Target: dirigent protein from Chenggangzhangella methanolivorans.

Target sequence: MMGAVVNVDGSLDRGTAGASSFLIGGITGNYEIGFDRDVSHCYYSVSISNGPGYFAFTQERFGNPNAVFVGTHRMSGTSTVATNVKFRLIVFCPAS

Starting nanobody, numbered sequentially along the chain: QVKLQESGGGLVQPGGSLRLSCASSVPISSFDVMGWYRQAPGKQRELVAGINSDGKTNYADSVKGRFTISRDDAKNTVFLQMNSLTTEDTAVYYCNAGKLKGFWLLDYWGQGTQVTVSS

Structure prediction before any mutation:
Amino acid sequence: MMGAVVNVDGSLDRGTAGASSFLIGGITGNYEIGFDRDVSHCYYSVSISNGPGYFAFTQERFGNPNAVFVGTHRMSGTSTVATNVKFRLIVFCPAS
Amino acid sequence: QVKLQESGGGLVQPGGSLRLSCASSVPISSFDVMGWYRQAPGKQRELVAGINSDGKTNYADSVKGRFTISRDDAKNTVFLQMNSLTTEDTAVYYCNAGKLKGFWLLDYWGQGTQVTVSS
């Protein structure tokens, strides 16, 4: 099992060995979290360190199979706005 | 159709320099982010450097102070200046460009250019 805690600026607060993190091109709410292995077929779970009104979602990082994409947003009326928030990511890769 | 073409790779001695170029078939101003990744034999692809549309940059810790990413919108080209090269920098270097589409970053990749650092 692998994991990371990622700060609002994309820096890694803490993580399992080999974890890395950054804001993709400095774009608000768009993060890449890398690991020491291919995680493209693993299960992802993300939670926000902020209170209600914020949320996150995950996807495989297109073109980088050892990374996870995390998008972070807040509610703004009936829509959402990308926003930087601290989050926690867990990655579970089942045995073969 | 978006096409990215890398150039400038080759063989270089340790301590040497190379400049990689990534030419785009469309204006690079249309991308939200561009960057360089690399993949060494037997290793996973990793970020090297990124640059966004407003010129902000980010670098992998292993290359900070040695590599510089830049863009020339008039030439539709992104560059990677690589100085003080070591054998650990040997890899295929890939150009990447991304556009935001809704919640997702839609990516484009070049075919890669080989950089070999060997005495």
């Amino acid at each position: 099992m692998m994991g990371a805690v990622v700060n609002v600026d994309g820096s890694l607060d803490r993580g399992t060995a080999g974890a890395s993190s950054f804001l993709i091109g400095g774009i608000t709410g768009n993060y890449e979290i890398g690991f020491d292995r291919d995680v493209s077929h693993c299960y992802y779970s993300v939670s926000i360190s902020n209170g209600p009104g914020y949320f996150a979602f995950t996807q495989e990082r297109f073109g980088n199979p050892n990374a996870v994409f995390v998008g972070t947003h807040r509610m703004s009326g009936t829509s959402t706005v990308a926003t930087n928030v601290k989050f926690r990511l867990i990655v579970f890769c089942p045995a073969s | 159709q978006v096409k990215l073409q890398e150039s400038g790779g080759g063989l270089v001695q340790p301590g040497g320099s190379l400049r990689l170029s990534c030419a785009s078939s469309v204006p690079i101003s249309s991308f939200d982010v561009m960057g360089w990744y690399r993949q060494a034999p037997g290793k996973q692809r990793e970020l090297v450097a990124g640059i966004n549309s407003d010129g902000k940059t980010n670098y992998a810790d292993s290359v900070k102070g040695r590599f510089t990413i830049s863009r020339d919108d008039a030439k539709n080209t992104v560059f990677l200046q690589m100085n003080s090269l070591t054998t650990e920098d040997t890899a295929v270097y890939y150009c990447n460009a991304g556009k935001l589409k809704g919640f997702w970053l839609l990516d484009y990749w070049g075919q890669g250019t080989q950089v070999t650092v060997s005495s």

All structures and outcomes here are predictions from computation, and none has been checked at the bench.

## Variant 1: D32P+F103L

D32P+F103L appears detrimental to predicted binding. It replaces the binder's Asp32, in CDR1, with a rigid proline, and Phe103, in CDR3, with a smaller leucine. Neither this variant nor the starting design can be placed reliably on the target, so there are no contacts to explain the difference. The starting design remains the baseline.

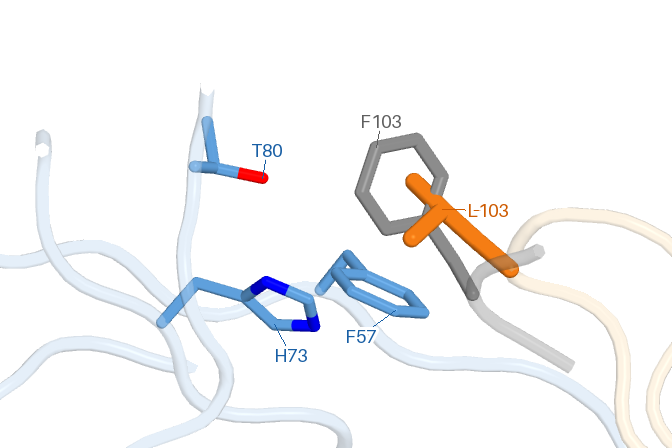
F103L beside target Phe57, His73 and Thr80, with the old side chain in gray, the new one in orange and target residues in blue. Each close-up shows one of several predicted models, with close polar atoms joined by dashes; some don't hold up in repeat predictions, and the text doesn't count them.

## Variant 2: N58Q

For the N58Q variant, modelled binding to the target probably improves. The nanobody now settles into a defined position, in which its CDR2 residue Gln58 hydrogen-bonds to the backbone of target Leu23 and Gly25. Glutamine carries the same amide as asparagine on a chain one carbon longer, and that reach may be what brings the backbone within range. N58Q joins the baseline.

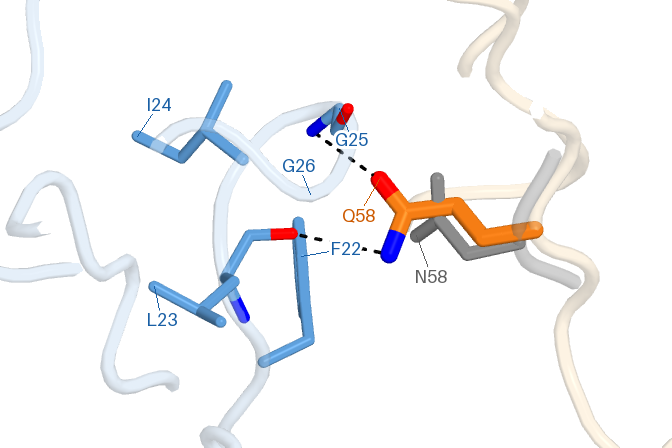
N58Q and the target stretch from Phe22 to Gly26.

## Variant 3: D32W

With D32W, the binder is predicted to underperform the baseline by a wide margin. Its Asp32 only grazes target Ile27, and with tryptophan there the complex no longer has a dependable arrangement. One reading is that this edge of CDR1 cannot accommodate a large ring, though the slight original contact offers little evidence. Asp32 stays.

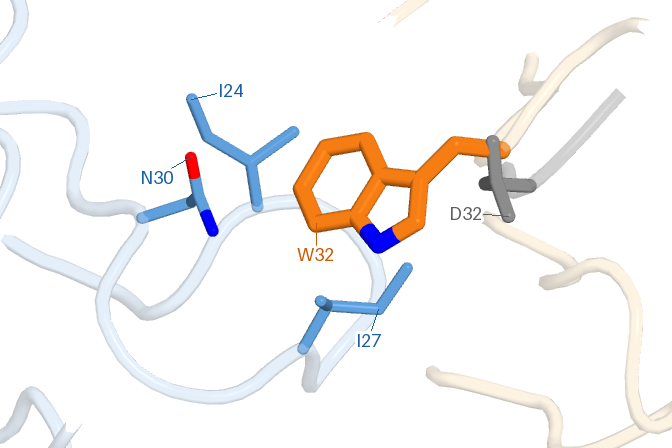
D32W near target Ile24, Ile27 and Asn30.

## Variant 4: Q58L+F103L

In this model, Q58L+F103L appears to leave the binder much worse at binding the target. In the baseline, Gln58 bonds to the target backbone and Phe103 rests against target Phe57 and His73. Leucine can supply neither the amide's hydrogen bonds nor the ring's flat face, and the binder's placement becomes uncertain. Either loss could be responsible, and both mutations are dropped.

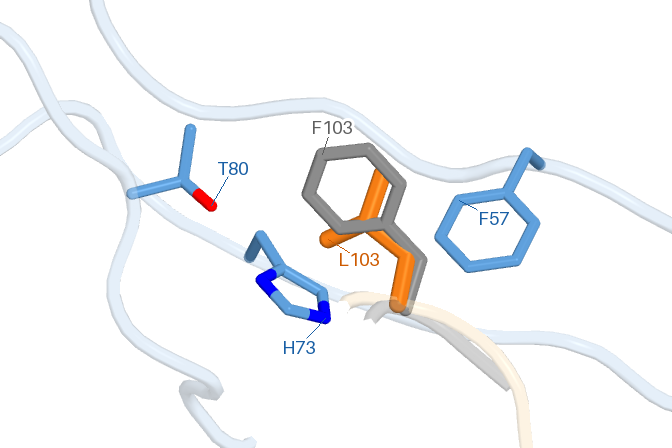
F103L with target Phe57, His73 and Thr80.

## Variant 5: F103N

The F103N variant is judged worse than the baseline in predicted binding. The binder's Asn103 still touches target Phe57 but no longer meets His73. A small polar side chain probably covers this pair of aromatic residues less well than a phenyl ring does. The baseline keeps Phe103.

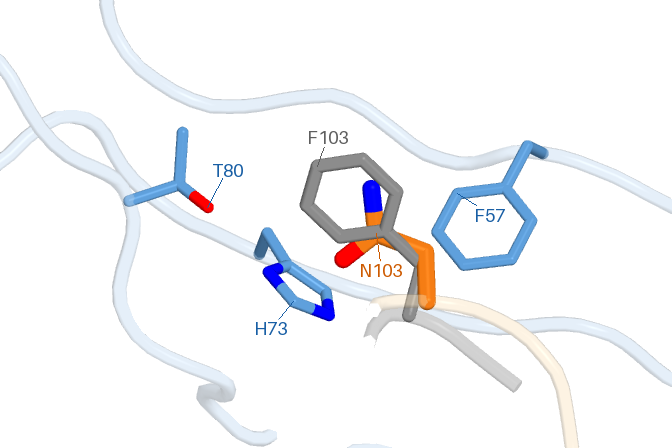
F103N facing target Phe57, His73 and Thr80.

## Variant 6: Q58I+K101L

Q58I+K101L appears severely detrimental to predicted binding, and the model cannot settle on where the binder sits. Its isoleucine side chain at 58 cannot bond to the backbone of target Leu23 and Gly25, while the replaced Lys101, in CDR3, has no consistent target contact to lose. That makes position 58 the likelier cause, although the pair does not isolate it. Neither mutation is kept.

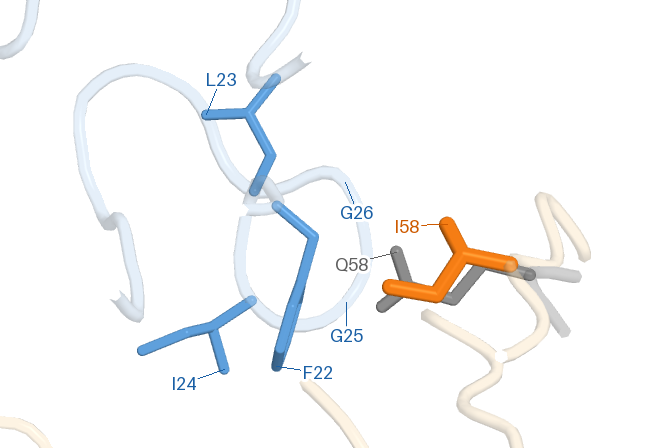
Q58I alongside target residues Phe22 to Gly26.

## Variant 7: V33T+N52Q

For the V33T+N52Q variant, modelled binding probably deteriorates. The binder's Val33, in CDR1, lies against target Ile24, Gly25 and Ile27, whereas the more polar threonine retains only Ile27. In CDR2, Asn52 bonds to the backbone of target Gly25, while Gln52 leans on Gly25 and Gly26 and bonds to the Ile27 backbone instead. The binder's Gln58 also gains a bond to the Gly26 backbone.

The rearranged hydrogen bonds may not make up for the lost nonpolar contact, but the two mutations cannot be separated. The baseline is unchanged.

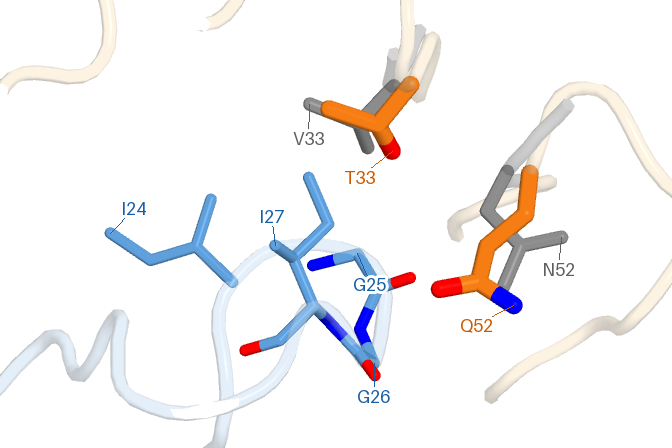
V33T and N52Q at the target loop of Ile24, Gly25, Gly26 and Ile27.

## Variant 8: G98V

With G98V, the binder is predicted to outperform the baseline. Gly98, in CDR3, has no lasting contact with the target, and valine only brushes target Arg61. The larger changes lie further along the binder's loop. Leu100 gains contact with target Asn30, Leu105 gains Arg61 and gives up Ile24, and Trp104 leaves Phe57 and Phe69.

Valine restricts the backbone far more than glycine does, so the benefit may come from shaping CDR3 rather than from direct contact. G98V is carried forward.

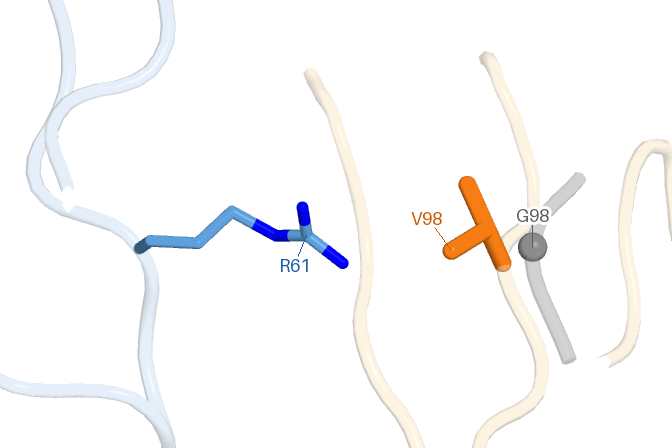
G98V next to target Arg61.

## Variant 9: Q58R

In this model, Q58R appears to leave the binder worse at binding the target. Arg58 lies against target Gly25 but makes neither of glutamine's backbone hydrogen bonds. The binder's Asn52 gains contact with Gly25, and its Val33 loses target Ile27. Length and polarity alone are apparently not enough here, and the site seems to suit a neutral amide with glutamine's reach. Gln58 stays.

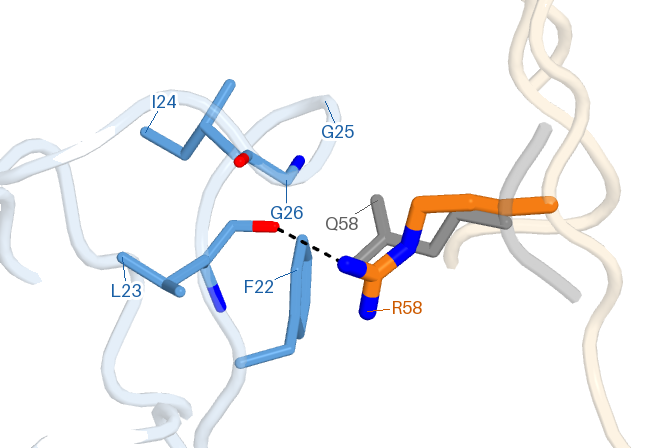
Q58R beside target residues Phe22 to Gly26.

## Variant 10: L100G+D107W

The L100G+D107W variant is judged far worse than the baseline in predicted binding. Two CDR3 interactions are removed together: Leu100's contact with target Ile27 and Asn30, and Asp107's salt bridge to target Arg61. Glycine has no side chain to fill the first site, and tryptophan has no charge for the second. No reliable binding arrangement emerges, and the share of each mutation is unknown. Both are discarded.

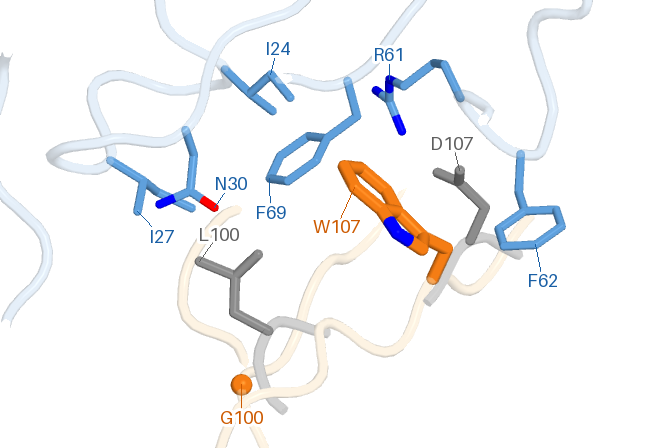
L100G and D107W with target Ile24, Ile27, Asn30, Arg61, Phe62 and Phe69.

## Variant 11: L100S

L100S appears detrimental to predicted binding. Leucine reaches target Ile27 and Asn30, but serine holds no stable contact with the target, probably because it is too short and polar for this spot. The binder's framework residue Tyr37 gains contact with target Glu32, which does not offset the loss. The baseline keeps Leu100.

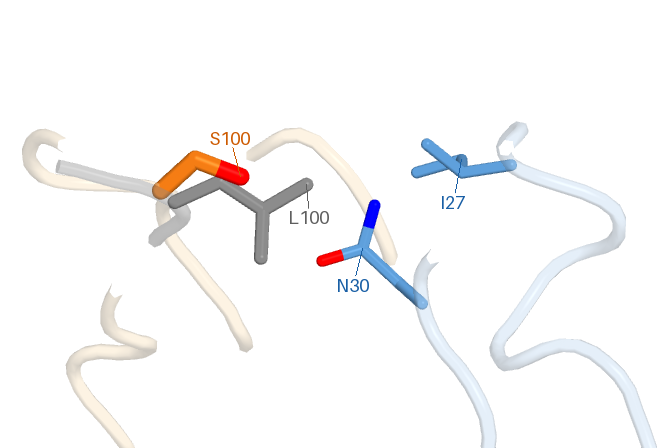
L100S near target Ile27 and Asn30.

## Variant 12: N96Y+L100Y

For the N96Y+L100Y variant, modelled binding probably deteriorates sharply, and the binder's position on the target is no longer well defined. In the baseline, Asn96 at the base of CDR3 just skims target Arg61, and Leu100 sits against Ile27 and Asn30. Two bulky rings could crowd the interface or distort the loop, but either might suffice alone. Neither is retained.

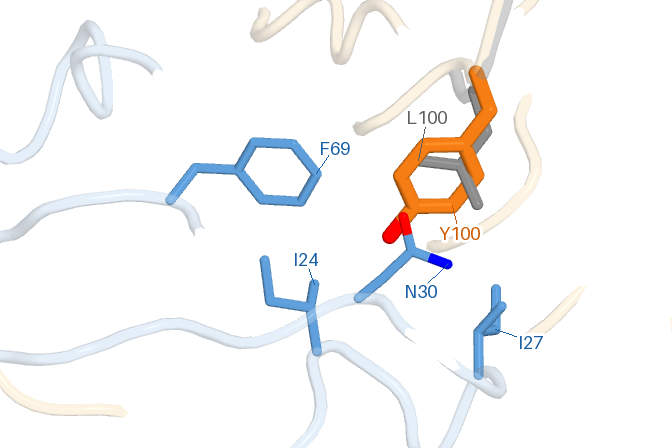
L100Y among target Ile24, Ile27, Asn30 and Phe69.

## Variant 13: L105I+D107E

With L105I+D107E, the binder is predicted to underperform the baseline. In CDR3, Ile105 keeps leucine's contacts with target Arg61 and Phe69, and it adds both contact and a backbone hydrogen bond with Gln59. Glu107 preserves the salt bridge to Arg61, rests against that residue and bonds to the backbone of target Phe62. The binder's Tyr37, meanwhile, loses its hydrogen bond to Arg61.

These contacts do not readily explain the decline, since the mutated residues appear to gain interactions. Leu105 and Asp107 stay.

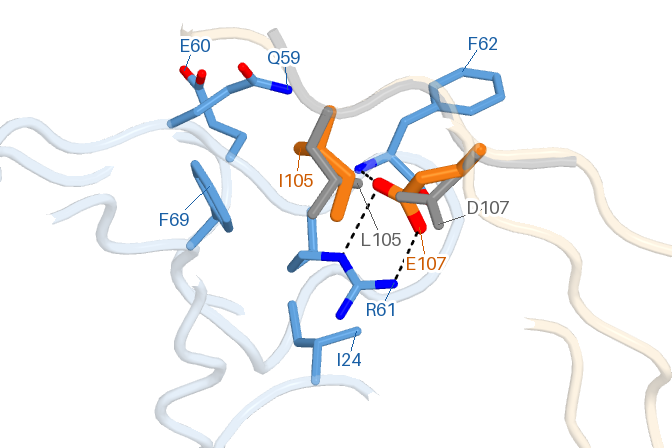
L105I and D107E with target Ile24, Gln59, Glu60, Arg61, Phe62 and Phe69.

## Variant 14: L100V

In this model, L100V appears to leave the binder no better or worse at binding the target. Valine keeps the contact with target Asn30 but loses Ile27, and the binder's Tyr37 again picks up target Glu32. Set beside the serine result, this suggests that a nonpolar side chain able to reach Asn30 is adequate at position 100. With no gain, the baseline keeps leucine.

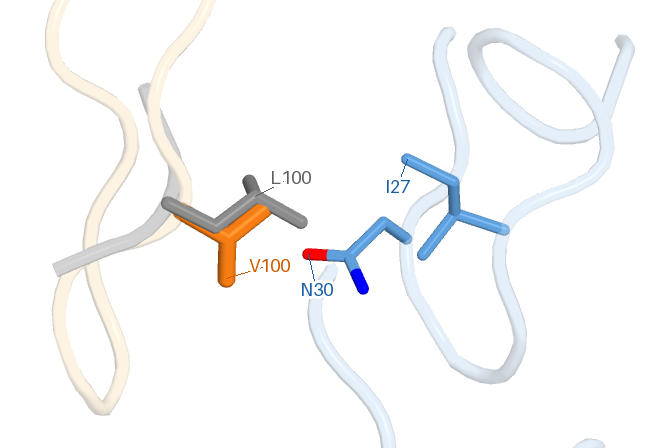
L100V beside target Ile27 and Asn30.

## Variant 15: L100I+F103Y

The L100I+F103Y variant is judged better than the baseline in predicted binding. The binder's Ile100 touches target Ile27 and Asn30, as leucine does. Tyr103 keeps the ring against target Phe57 and His73 and adds a hydrogen bond to Thr80. In the framework, Tyr37 gains contact with target Glu32 and loses its bond to Arg61.

Adding a hydroxyl without giving up the aromatic contact is a plausible source of the gain, but neither mutation is tested alone. Both enter the baseline.

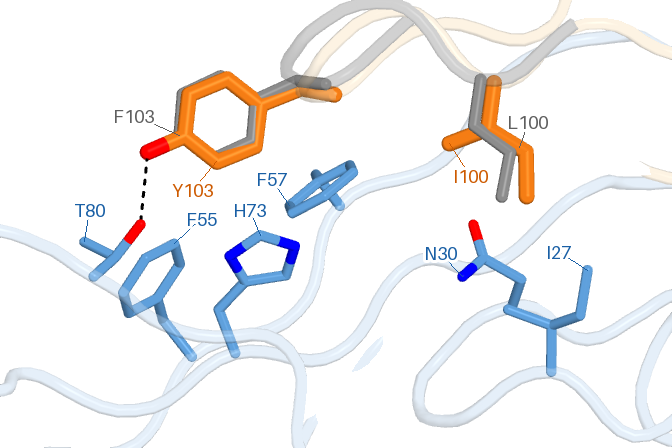
L100I and F103Y with target Ile27, Asn30, Phe55, Phe57, His73 and Thr80.

## Variant 16: V33K+Y103V

V33K+Y103V appears strongly detrimental to predicted binding. The binder's Lys33 still meets target Ile24 and Gly25, but it loses Ile27 and brings a charge to a nonpolar patch. Val103 touches target Phe57 and His73, with neither a ring nor the bond to Thr80. Elsewhere in the binder, Leu105 loses target Arg61 and Tyr37 regains its bond to it. Both mutations plausibly contribute, and neither is kept.

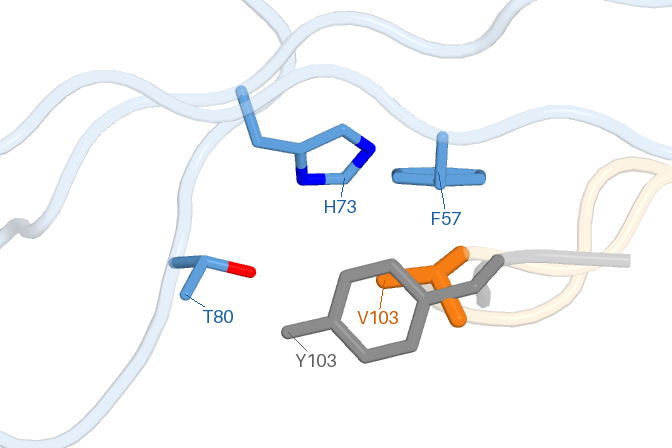
Y103V facing target Phe57, His73 and Thr80.

## Variant 17: Y103D+L105V

For the Y103D+L105V variant, modelled binding probably deteriorates greatly, leaving no trustworthy placement for the binder. Aspartate puts a short, charged side chain where Tyr103 covers target Phe57 and His73 and bonds to Thr80. Valine shortens Leu105, which in this baseline contacts target Arg61 and Phe69 and makes a backbone hydrogen bond with Gln59. The result fits a need for a ring at 103, though the change at 105 may also matter. The baseline stands.

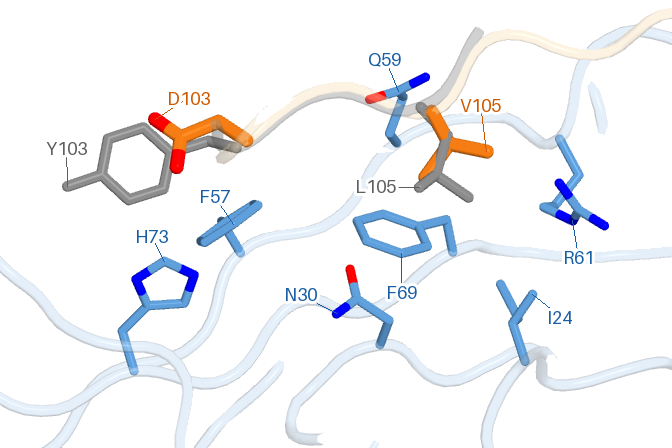
Y103D and L105V with target Ile24, Asn30, Phe57, Gln59, Arg61, Phe69 and His73.

## The resulting design

The best design overall is variant 15, which carries N58Q+G98V+L100I+F103Y. It is predicted to bind far better than the starting nanobody, and its interface is modelled with confidence.

Final sequence: QVKLQESGGGLVQPGGSLRLSCASSVPISSFDVMGWYRQAPGKQRELVAGINSDGKTQYADSVKGRFTISRDDAKNTVFLQMNSLTTEDTAVYYCNAVKIKGYWLLDYWGQGTQVTVSS

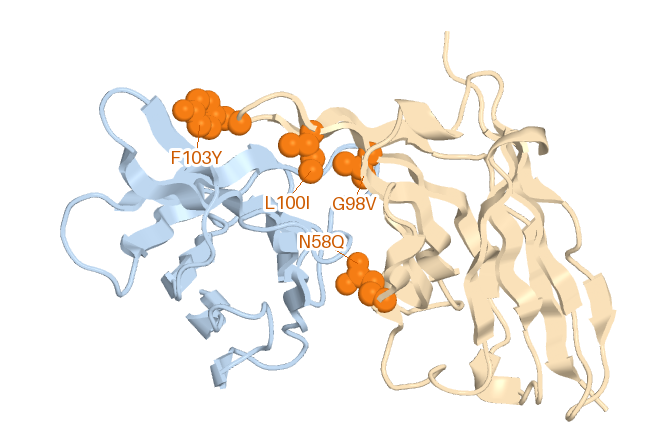
The whole final complex, with the target in pale blue, the binder in pale orange and the side chains that differ from the start as orange spheres.

## What the predictions favor

Along target Leu23 to Ile27, the predictions favor neutral amides that bond to the backbone, with a small nonpolar residue beside them. In the binder these are Gln58, Asn52 and Val33. Glutamine at 58 has the clearest support, outperforming both asparagine and arginine in single mutations.

In CDR3, they favor valine over glycine at 98 and an aliphatic residue at 100, next to target Ile27 and Asn30. Position 103 suits an aromatic ring against target Phe57 and His73, with tyrosine also reaching Thr80. Leu105 and Asp107 engage target Arg61 through nonpolar contact and a salt bridge.

The binder's framework also carries part of the modelled interface, although no variant mutates these residues. Tyr37 bonds to target Glu32, and Leu47 rests on Phe22. Gln44, Arg45 and Trp109 bond to the target backbone at Asp36, Gly63 and Phe62, respectively.

In the binder, the predictions argue against tryptophan at 32, arginine at 58, serine at 100 and asparagine at 103. With less certainty, because the evidence comes from paired mutations, they also disfavor polar residues at 33, aliphatic residues at 58 or 103, aspartate at 103 and bulky rings at 96, 100 or 107.